# Substitutions in a minibinder against the toxin RelE

The target is the addiction module toxin RelE from *Streptacidiphilus*.

Target sequence: MTTPSPMRLFTPAPDQHPGAPRLAFAAHPDAVEDLYDLPADVLDRAVEILRGLVWGDFAGQALHQHGELDLRGCRKLYLRGGDGGWRMVYTERPASRQSSYTREVFLLAAGPRLDLEVYRRAAARLDAMKAAPGPTPARARAARATSPNLPTRHAQPHPAPSTPAPGTRASSAPHR

Starting binder: SRMKSVLELMSMYALSNDEMQEKMKDEDGFVEAAKEFGSQFGFSDEEIKENSDEIRESHRSFLATAEAMSQ

Predicted starting complex, target first:
């Protein structure tokens, strides 16, 4: 499943970002760890693309159900060209009611495309989120707001990616 | 620049997180966030210190974006 990288067509403007973003940004805790694990140049590309995505400069390519991987409602972004490259998977959804935004990007996974690894991660995380009977997305947002986005107490296991919060990294273990 | 990319990611998280956004309005708070966030991506405190001008520029850009959002 290879296409020319659409991210080259929508490179974010370098110094035009003082305008307001159009979308909020959030990430699954395991997706934050995925970003930690990216090669440095791939991380740089990922951030450029996420910025353009959040400013509404472009959108990812829609995903479909593929065998047992049900990624309908998700989109992919190309981080590095070529078939053995890197992808991000996200969904666009209503933002938390506490947000000043109406919609948000929710990053589900970032990683290698090889053997569908990034897609397996995203699907497993979606399944885990559905299987966790709990409060609304507001609770999930509150957890992100306090931990995974910034200096976390338990996310300092960088030589050892310790066990994350329950319901993350559960089955589609990111390869290390 | 890799430092710029990491600071931009931090800023994107903060723009949808009221606690982070408030802490990062203060220059000292922004620098502390940058040290903690950057260490997760392998930047040492010394690398952060050596790039203080870039951090200050990123802080100004963050403030401008946050102000544009609040209109």
């Amino acid at each position: 499943m290879t296409t020319p990288s659409p991210m080259r067509l929508f490179t974010p403007a370098p110094d035009q970002h003082p305008g307001a973003p159009r979308l909020a940004f959030a990430a699954h805790p395991d997706a934050v760890e995925d970003l930690y694990d990216l090669p440095a140049d791939v991380l740089d590309r990922a951030v450029e693309i996420l910025r353009g995505l959040v400013w509404g400069d472009f959108a990812g390519q829609a995903l479909h159900q593929h065998g047992e991987l049900d990624l309908r409602g998700c989109r992919k972004l190309y981080l590095r060209g070529g078939d053995g490259g890197w992808r991000m998977v996200y969904t666009e959804r209503p933002a938390s009611r506490q947000s000043s935004y109406t919609r948000e990007v929710f990053l589900l996974a970032a990683g290698p495309r090889l053997d569908l690894e990034v897609y397996r991660r995203a699907a497993a995380r979606l399944d885990a989120m559905k299987a966790a009977p709990g409060p609304t997305p507001a609770r999930a947002r509150a957890a992100r707001a306090t931990s995974p986005n910034l200096p976390t107490r338990h996310a300092q296991p960088h030589p050892a990616p310790s066990t994350p919060a329950p319901g993350t990294r559960a089955s589609s273990a990111p390869h290390r | 620049s890799r430092m710029k990319s990491v600071l931009e990611l931090m800023s994107m998280y903060a723009l949808s997180n009221d606690e982070m956004q408030e802490k990062m309005k203060d220059e000292d708070g922004f620098v502390e966030a940058a040290k903690e966030f950057g260490s997760q991506f392998g930047f040492s405190d010394e690398e952060i210190k050596e790039n203080s001008d870039e951090i200050r520029e990123s802080h100004r850009s963050f403030l401008a974006t946050a102000e544009a959002m609040s209109q």

All structures and effects here come from computed predictions, and none is measured.

## L9A and S39A

Q: Binder L9, in helix 1, rests against target F25, L35 and V47, while S39 in helix 3 has no lasting target partner. What happens when both become alanine?

A: Predicted affinity falls, and the starting design remains the baseline. The variant cannot be placed reliably on the target, perhaps because alanine is too short to fill that hydrophobic patch.

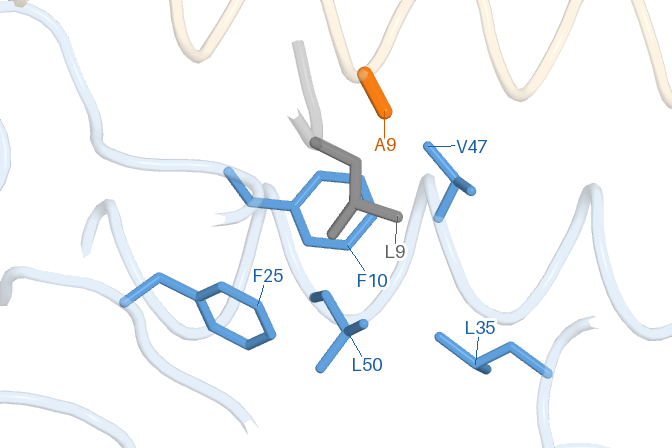
L9A near target F25, L35 and V47, with the old side chain gray, the new one orange and target residues blue. Each close-up shows one of several predicted models, with close polar atoms joined by dashes; some don't hold up in repeat predictions, and the text doesn't count them.

## M20T and Q40K

Q: Binder M20 in helix 2 makes no consistent target contact, and Q40 in helix 3 grazes target Y36 and L150. How do threonine and lysine fare?

A: Computed binding goes up sharply, making this the baseline. T20 remains unengaged and K40 only brushes Y36, but the binder repositions: its D18 gains a backbone hydrogen bond with target Q98, and its A68 meets target G19. The benefit may therefore be indirect, and neither substitution can be credited alone.

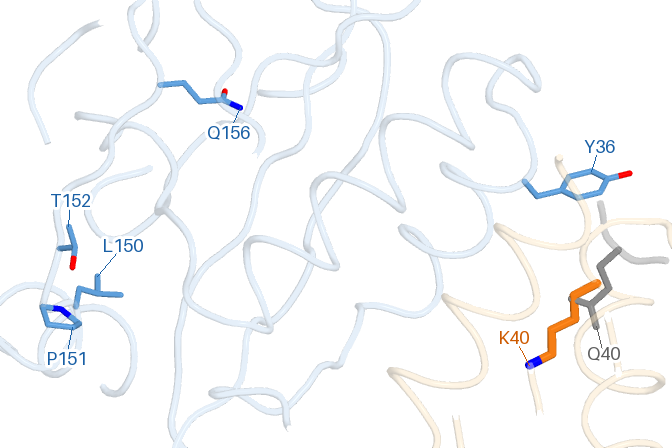
Q40K with target Y36, L150 and P151.

## N17F and E36T

Q: Binder loop residue N17 lightly touches target Q98, and E36 in helix 3 has no regular partner. What do N17F and E36T bring?

A: They are expected to reduce affinity greatly and are dropped. Neither new residue engages the target, and binder D18 loses its bond to Q98. Phenylalanine may disturb the neighboring backbone.

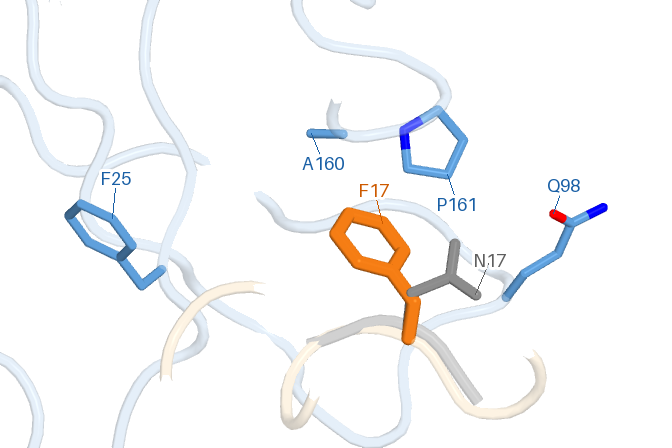
N17F with target F25 and Q98.

## S16G, Q21R and V31I

Q: Binder S16, ending helix 1, contacts target A24 and hydrogen-bonds to the F25 backbone. Binder Q21 (helix 2) and V31 (helix 3) lack stable contacts. What follows from substituting all three?

A: Predicted affinity rises, and all three are kept. The G16 backbone hydrogen-bonds to target S99 and S100, R21 skims S100, and I31 stays unengaged. Losing the serine side chain plausibly lets the backbone approach this target loop.

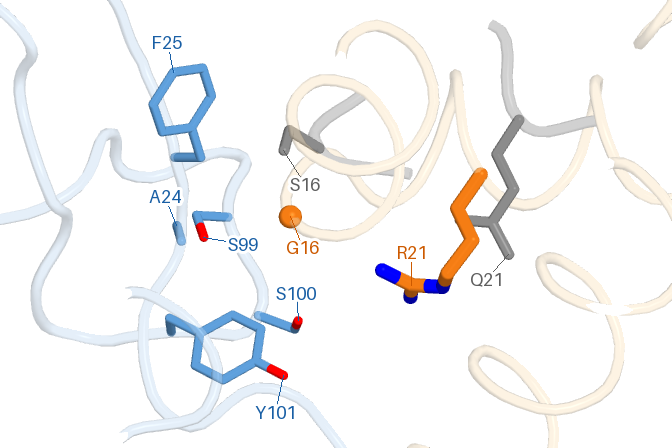
S16G and Q21R with target A24, F25, S99 and S100.

## L9V, K40E and F41L

Q: Binder L9 now lies against target F25 and L35, and K40 grazes target Y36 and A145. F41 in helix 3 covers target V32, L35 and Y36. How do valine, glutamate and leucine compare?

A: Computed binding drops steeply, so the baseline stands. The binder moves, bringing its S5 against target L43. V9 only skims its patch, E40 loses contact, and L41 retains just Y36. Shrinking both hydrophobic side chains probably loosens the fit, though the charge reversal may also matter.

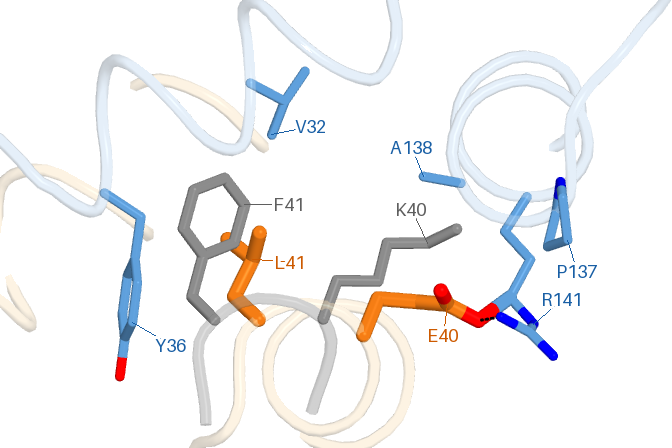
K40E and F41L with target V32 and Y36, the old binder overlaid on the new pose.

## L9W and D18Y

Q: Binder L9 contacts target F25 and L35, while D18 in helix 2 now only brushes target Q98 and S100. What if both become aromatic?

A: Predicted affinity falls far below the baseline, which is retained. No dependable binding arrangement emerges. Tryptophan may be too bulky for leucine's space, but its effect cannot be separated from that of D18Y.

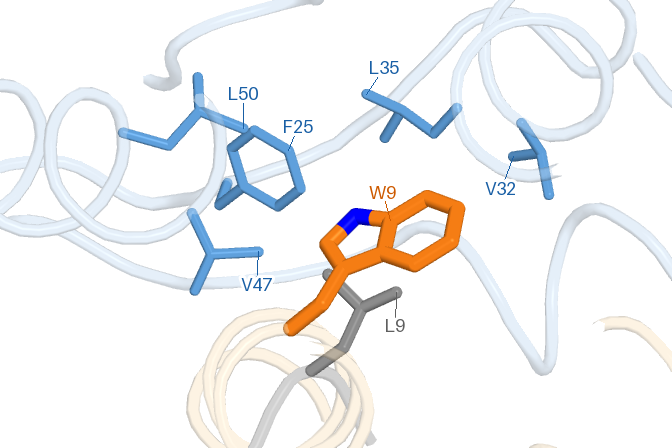
L9W with target F25, L35 and V47.

## M12W, E36V and F37L

Q: Binder M12 in helix 1 nestles among target F25, L50, R51 and V54. In helix 3, E36 meets target N149 and F37 has no persistent contact. What does this triple substitution do?

A: It is expected to reduce affinity markedly and is set aside. The binder's placement becomes uncertain, possibly because a rigid tryptophan ring cannot fit where flexible methionine does.

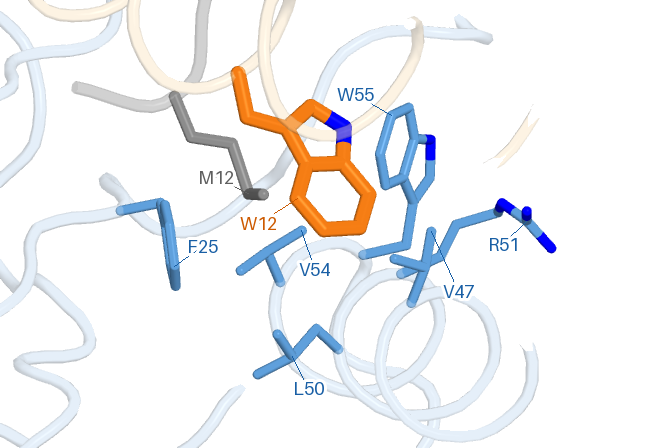
M12W with target F25, L50, R51 and V54.

## R2Y and G42I

Q: Binder R2 in helix 1 leans on target L43, and loop residue G42 just reaches target Y36. How does the design respond to tyrosine and isoleucine?

A: Computed binding goes down substantially, and neither is kept. Y2 still meets L43 and I42 rests on Y36, but the binder shifts. Its M12 loses target V54, and its F41 loses target V32 and L35. Added bulk at position 42 may pry the neighboring phenylalanine away.

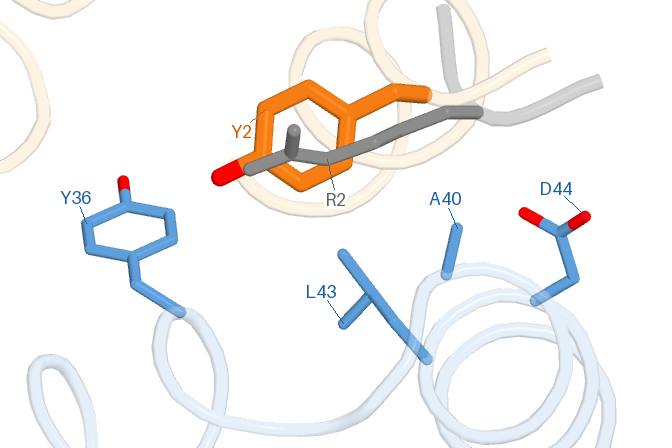
R2Y with target A40, L43 and D44.

## G16W and K40F

Q: Binder G16 bonds through its backbone to target S99 and S100, and K40 skims target Y36 and A145. What comes of placing large rings at both?

A: The baseline stays, as predicted affinity falls heavily. W16 contacts target P21, L23, A24 and Y101 in place of the loop bonds, and F40 reaches target V32. Binder Y13 gains target L150, but binder M12, F41 and M69 lose target V54, V32 and A20, respectively. The rings seem to displace the binder from a more favorable position.

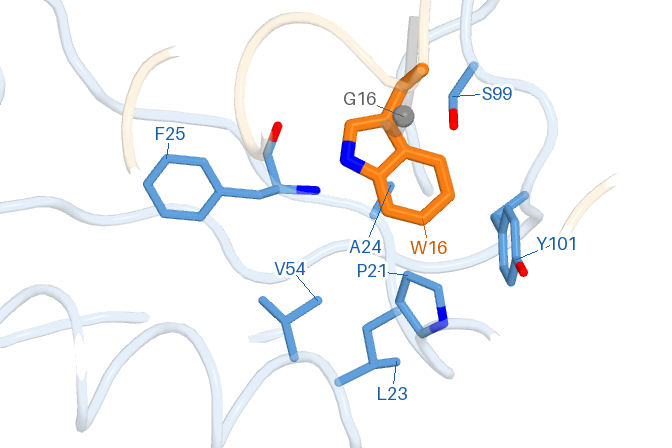
G16W with target P21, L23, A24 and Y101.

## S5F and M69L

Q: Binder S5 in helix 1 hydrogen-bonds to target D44 and touches V47. M69 in helix 5 lies on target A20, P21 and Y101. What do phenylalanine and leucine change?

A: A large loss of computed binding leaves the baseline in place. The variant has no trustworthy docked position. Phenylalanine cannot supply serine's hydrogen bond and may crowd the target helix, although M69L could contribute.

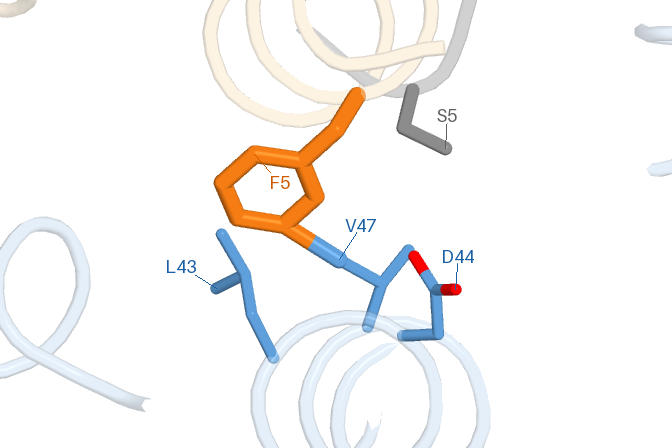
S5F with target L43, D44 and V47.

## M12W, R21T and S61R

Q: Binder M12 contacts target F25, L50, R51 and V54. Binder R21 grazes target S100, and S61 in helix 5 grazes target D15 and Q16. How does M12W fare alongside R21T and S61R?

A: Predicted affinity again falls sharply, and the variant is discarded. Its contacts cannot be assigned reliably. Both M12W variants behave alike, which suggests crowding at position 12 without isolating it.

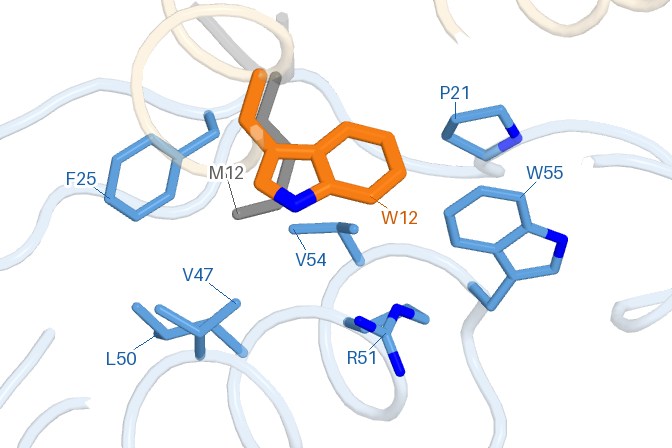
M12W with target F25, L50, V54 and W55.

## E36D and F37L

Q: Binder E36 touches target N149, while F37 has no regular target partner. What is the effect of making each smaller?

A: This pair is expected to reduce affinity strongly and is not adopted. D36 loses N149, and L37 brushes target Y36. Binder M12 and F41 lose target V54 and V32, and G16 loses its bond to target S100. The local contacts do not explain such widespread changes.

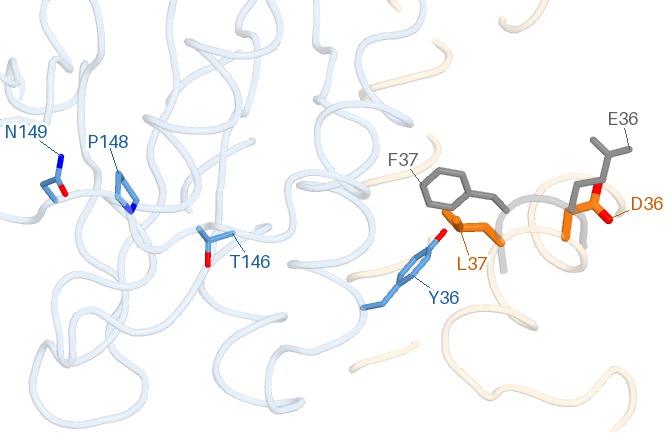
E36D and F37L with target Y36 and N149.

## Y13L and T65I

Q: Binder Y13 in helix 1 sits against target F25, and T65 in helix 5 against target P21 and W55. What happens with leucine and isoleucine?

A: Computed binding goes up, and this becomes the baseline. Both positions keep their partners, with L13 adding target A26 and I65 adding target A20. Binder D18 settles against target Q98 and S99 and hydrogen-bonds to the S100 backbone. However, binder M12 loses target R51 and V54, and G16 loses its S100 bond. Aliphatic side chains likely suit these nonpolar patches, though their separate shares are unknown.

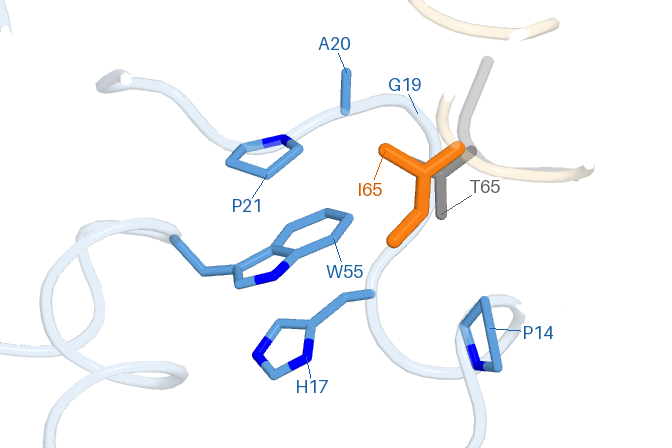
T65I with target A20, P21 and W55.

## S5E and F41V

Q: Binder S5 bonds to target D44 beside V47, and F41 now spans target L35, Y36 and L43. How do glutamate and valine perform?

A: Predicted affinity plunges, so both are rejected. No convincing bound position is found. Glutamate may be repelled by D44, and valine probably covers too little of phenylalanine's patch.

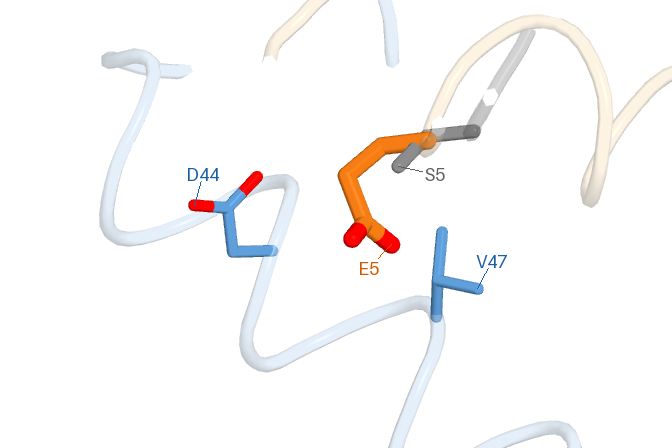
S5E with target D44 and V47.

## D18H and F41L

Q: Binder D18 lies along target Q98, S99 and S100, bonding to that loop's backbone, while F41 contacts target L35, Y36 and L43. What do histidine and leucine do?

A: They are expected to reduce affinity, and the baseline holds. In the altered pose, H18 only grazes Q98, and binder N17 loses its hydrogen bond to it. L41 keeps just Y36, adding a backbone hydrogen bond there. New bonds from binder G16 and R21 to target S100 apparently do not compensate.

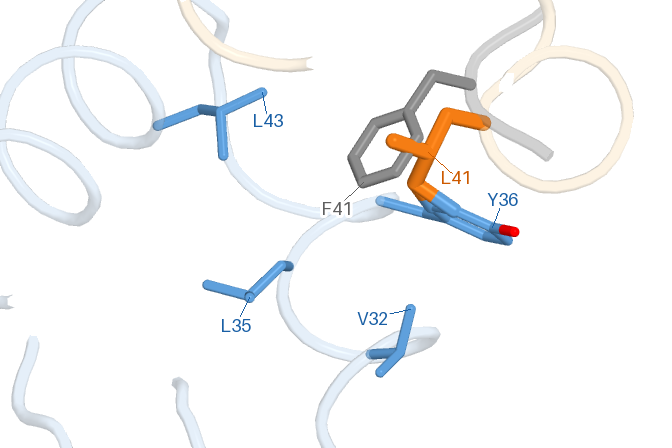
F41L with target L35, Y36 and L43.

## L9G and K40M

Q: Binder L9 rests on target F25 and L35, and K40 makes glancing contact with target Y36. Where do glycine and methionine lead?

A: Computed binding goes down greatly, and neither is carried forward. The bound arrangement is unresolved. Glycine removes the hydrophobic side chain and may also loosen helix 1.

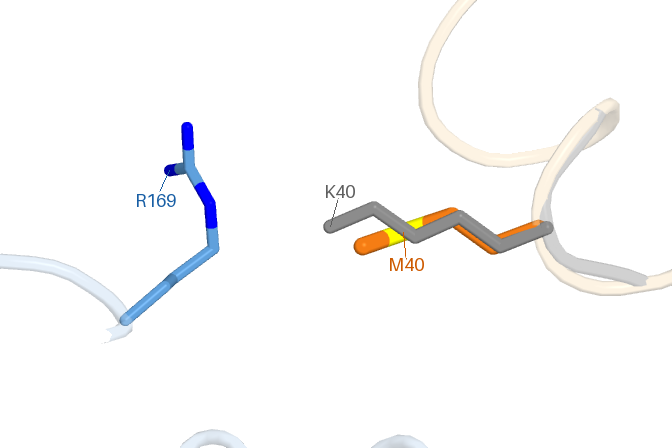
K40M with target R169, the variant overlaid on the earlier design's pose.

## The resulting design

The best design is the Y13L and T65I variant, which also carries S16G, M20T, Q21R, V31I and Q40K. Its predicted affinity is far above that of the start, and its interface is modelled with confidence.

Final binder: SRMKSVLELMSMLALGNDETREKMKDEDGFIEAAKEFGSKFGFSDEEIKENSDEIRESHRSFLAIAEAMSQ

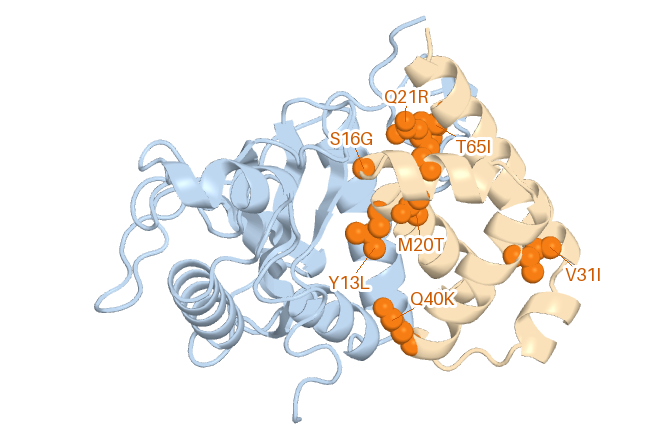
The final complex, with the target pale blue, the binder pale orange and side chains that differ from the start as orange spheres.

## What this target wants from a binder

Every variant combines substitutions, so preferences at single positions are inferred. Along binder helix 1, the predictions favor medium-sized hydrophobic side chains, L9, M12 and L13, around target F25. Beside them, a small polar S5 bonds to target D44. Binder E8, never varied, forms a salt bridge with target R51.

Elsewhere, they favor aromatic F41 over target L35, Y36 and L43, and nonpolar I65 against target A20, P21 and W55. Binder G16, N17 and D18 meet the target loop from Q98 to S100, where glycine and compact hydrogen-bonding residues seem to fit.

The predictions argue against shrinking or enlarging L9, shrinking F41, tryptophan at position 12, a bulky or acidic residue at 5, and rings at 16 to 18. A new local contact is no gain in itself if it moves the binder off these anchors.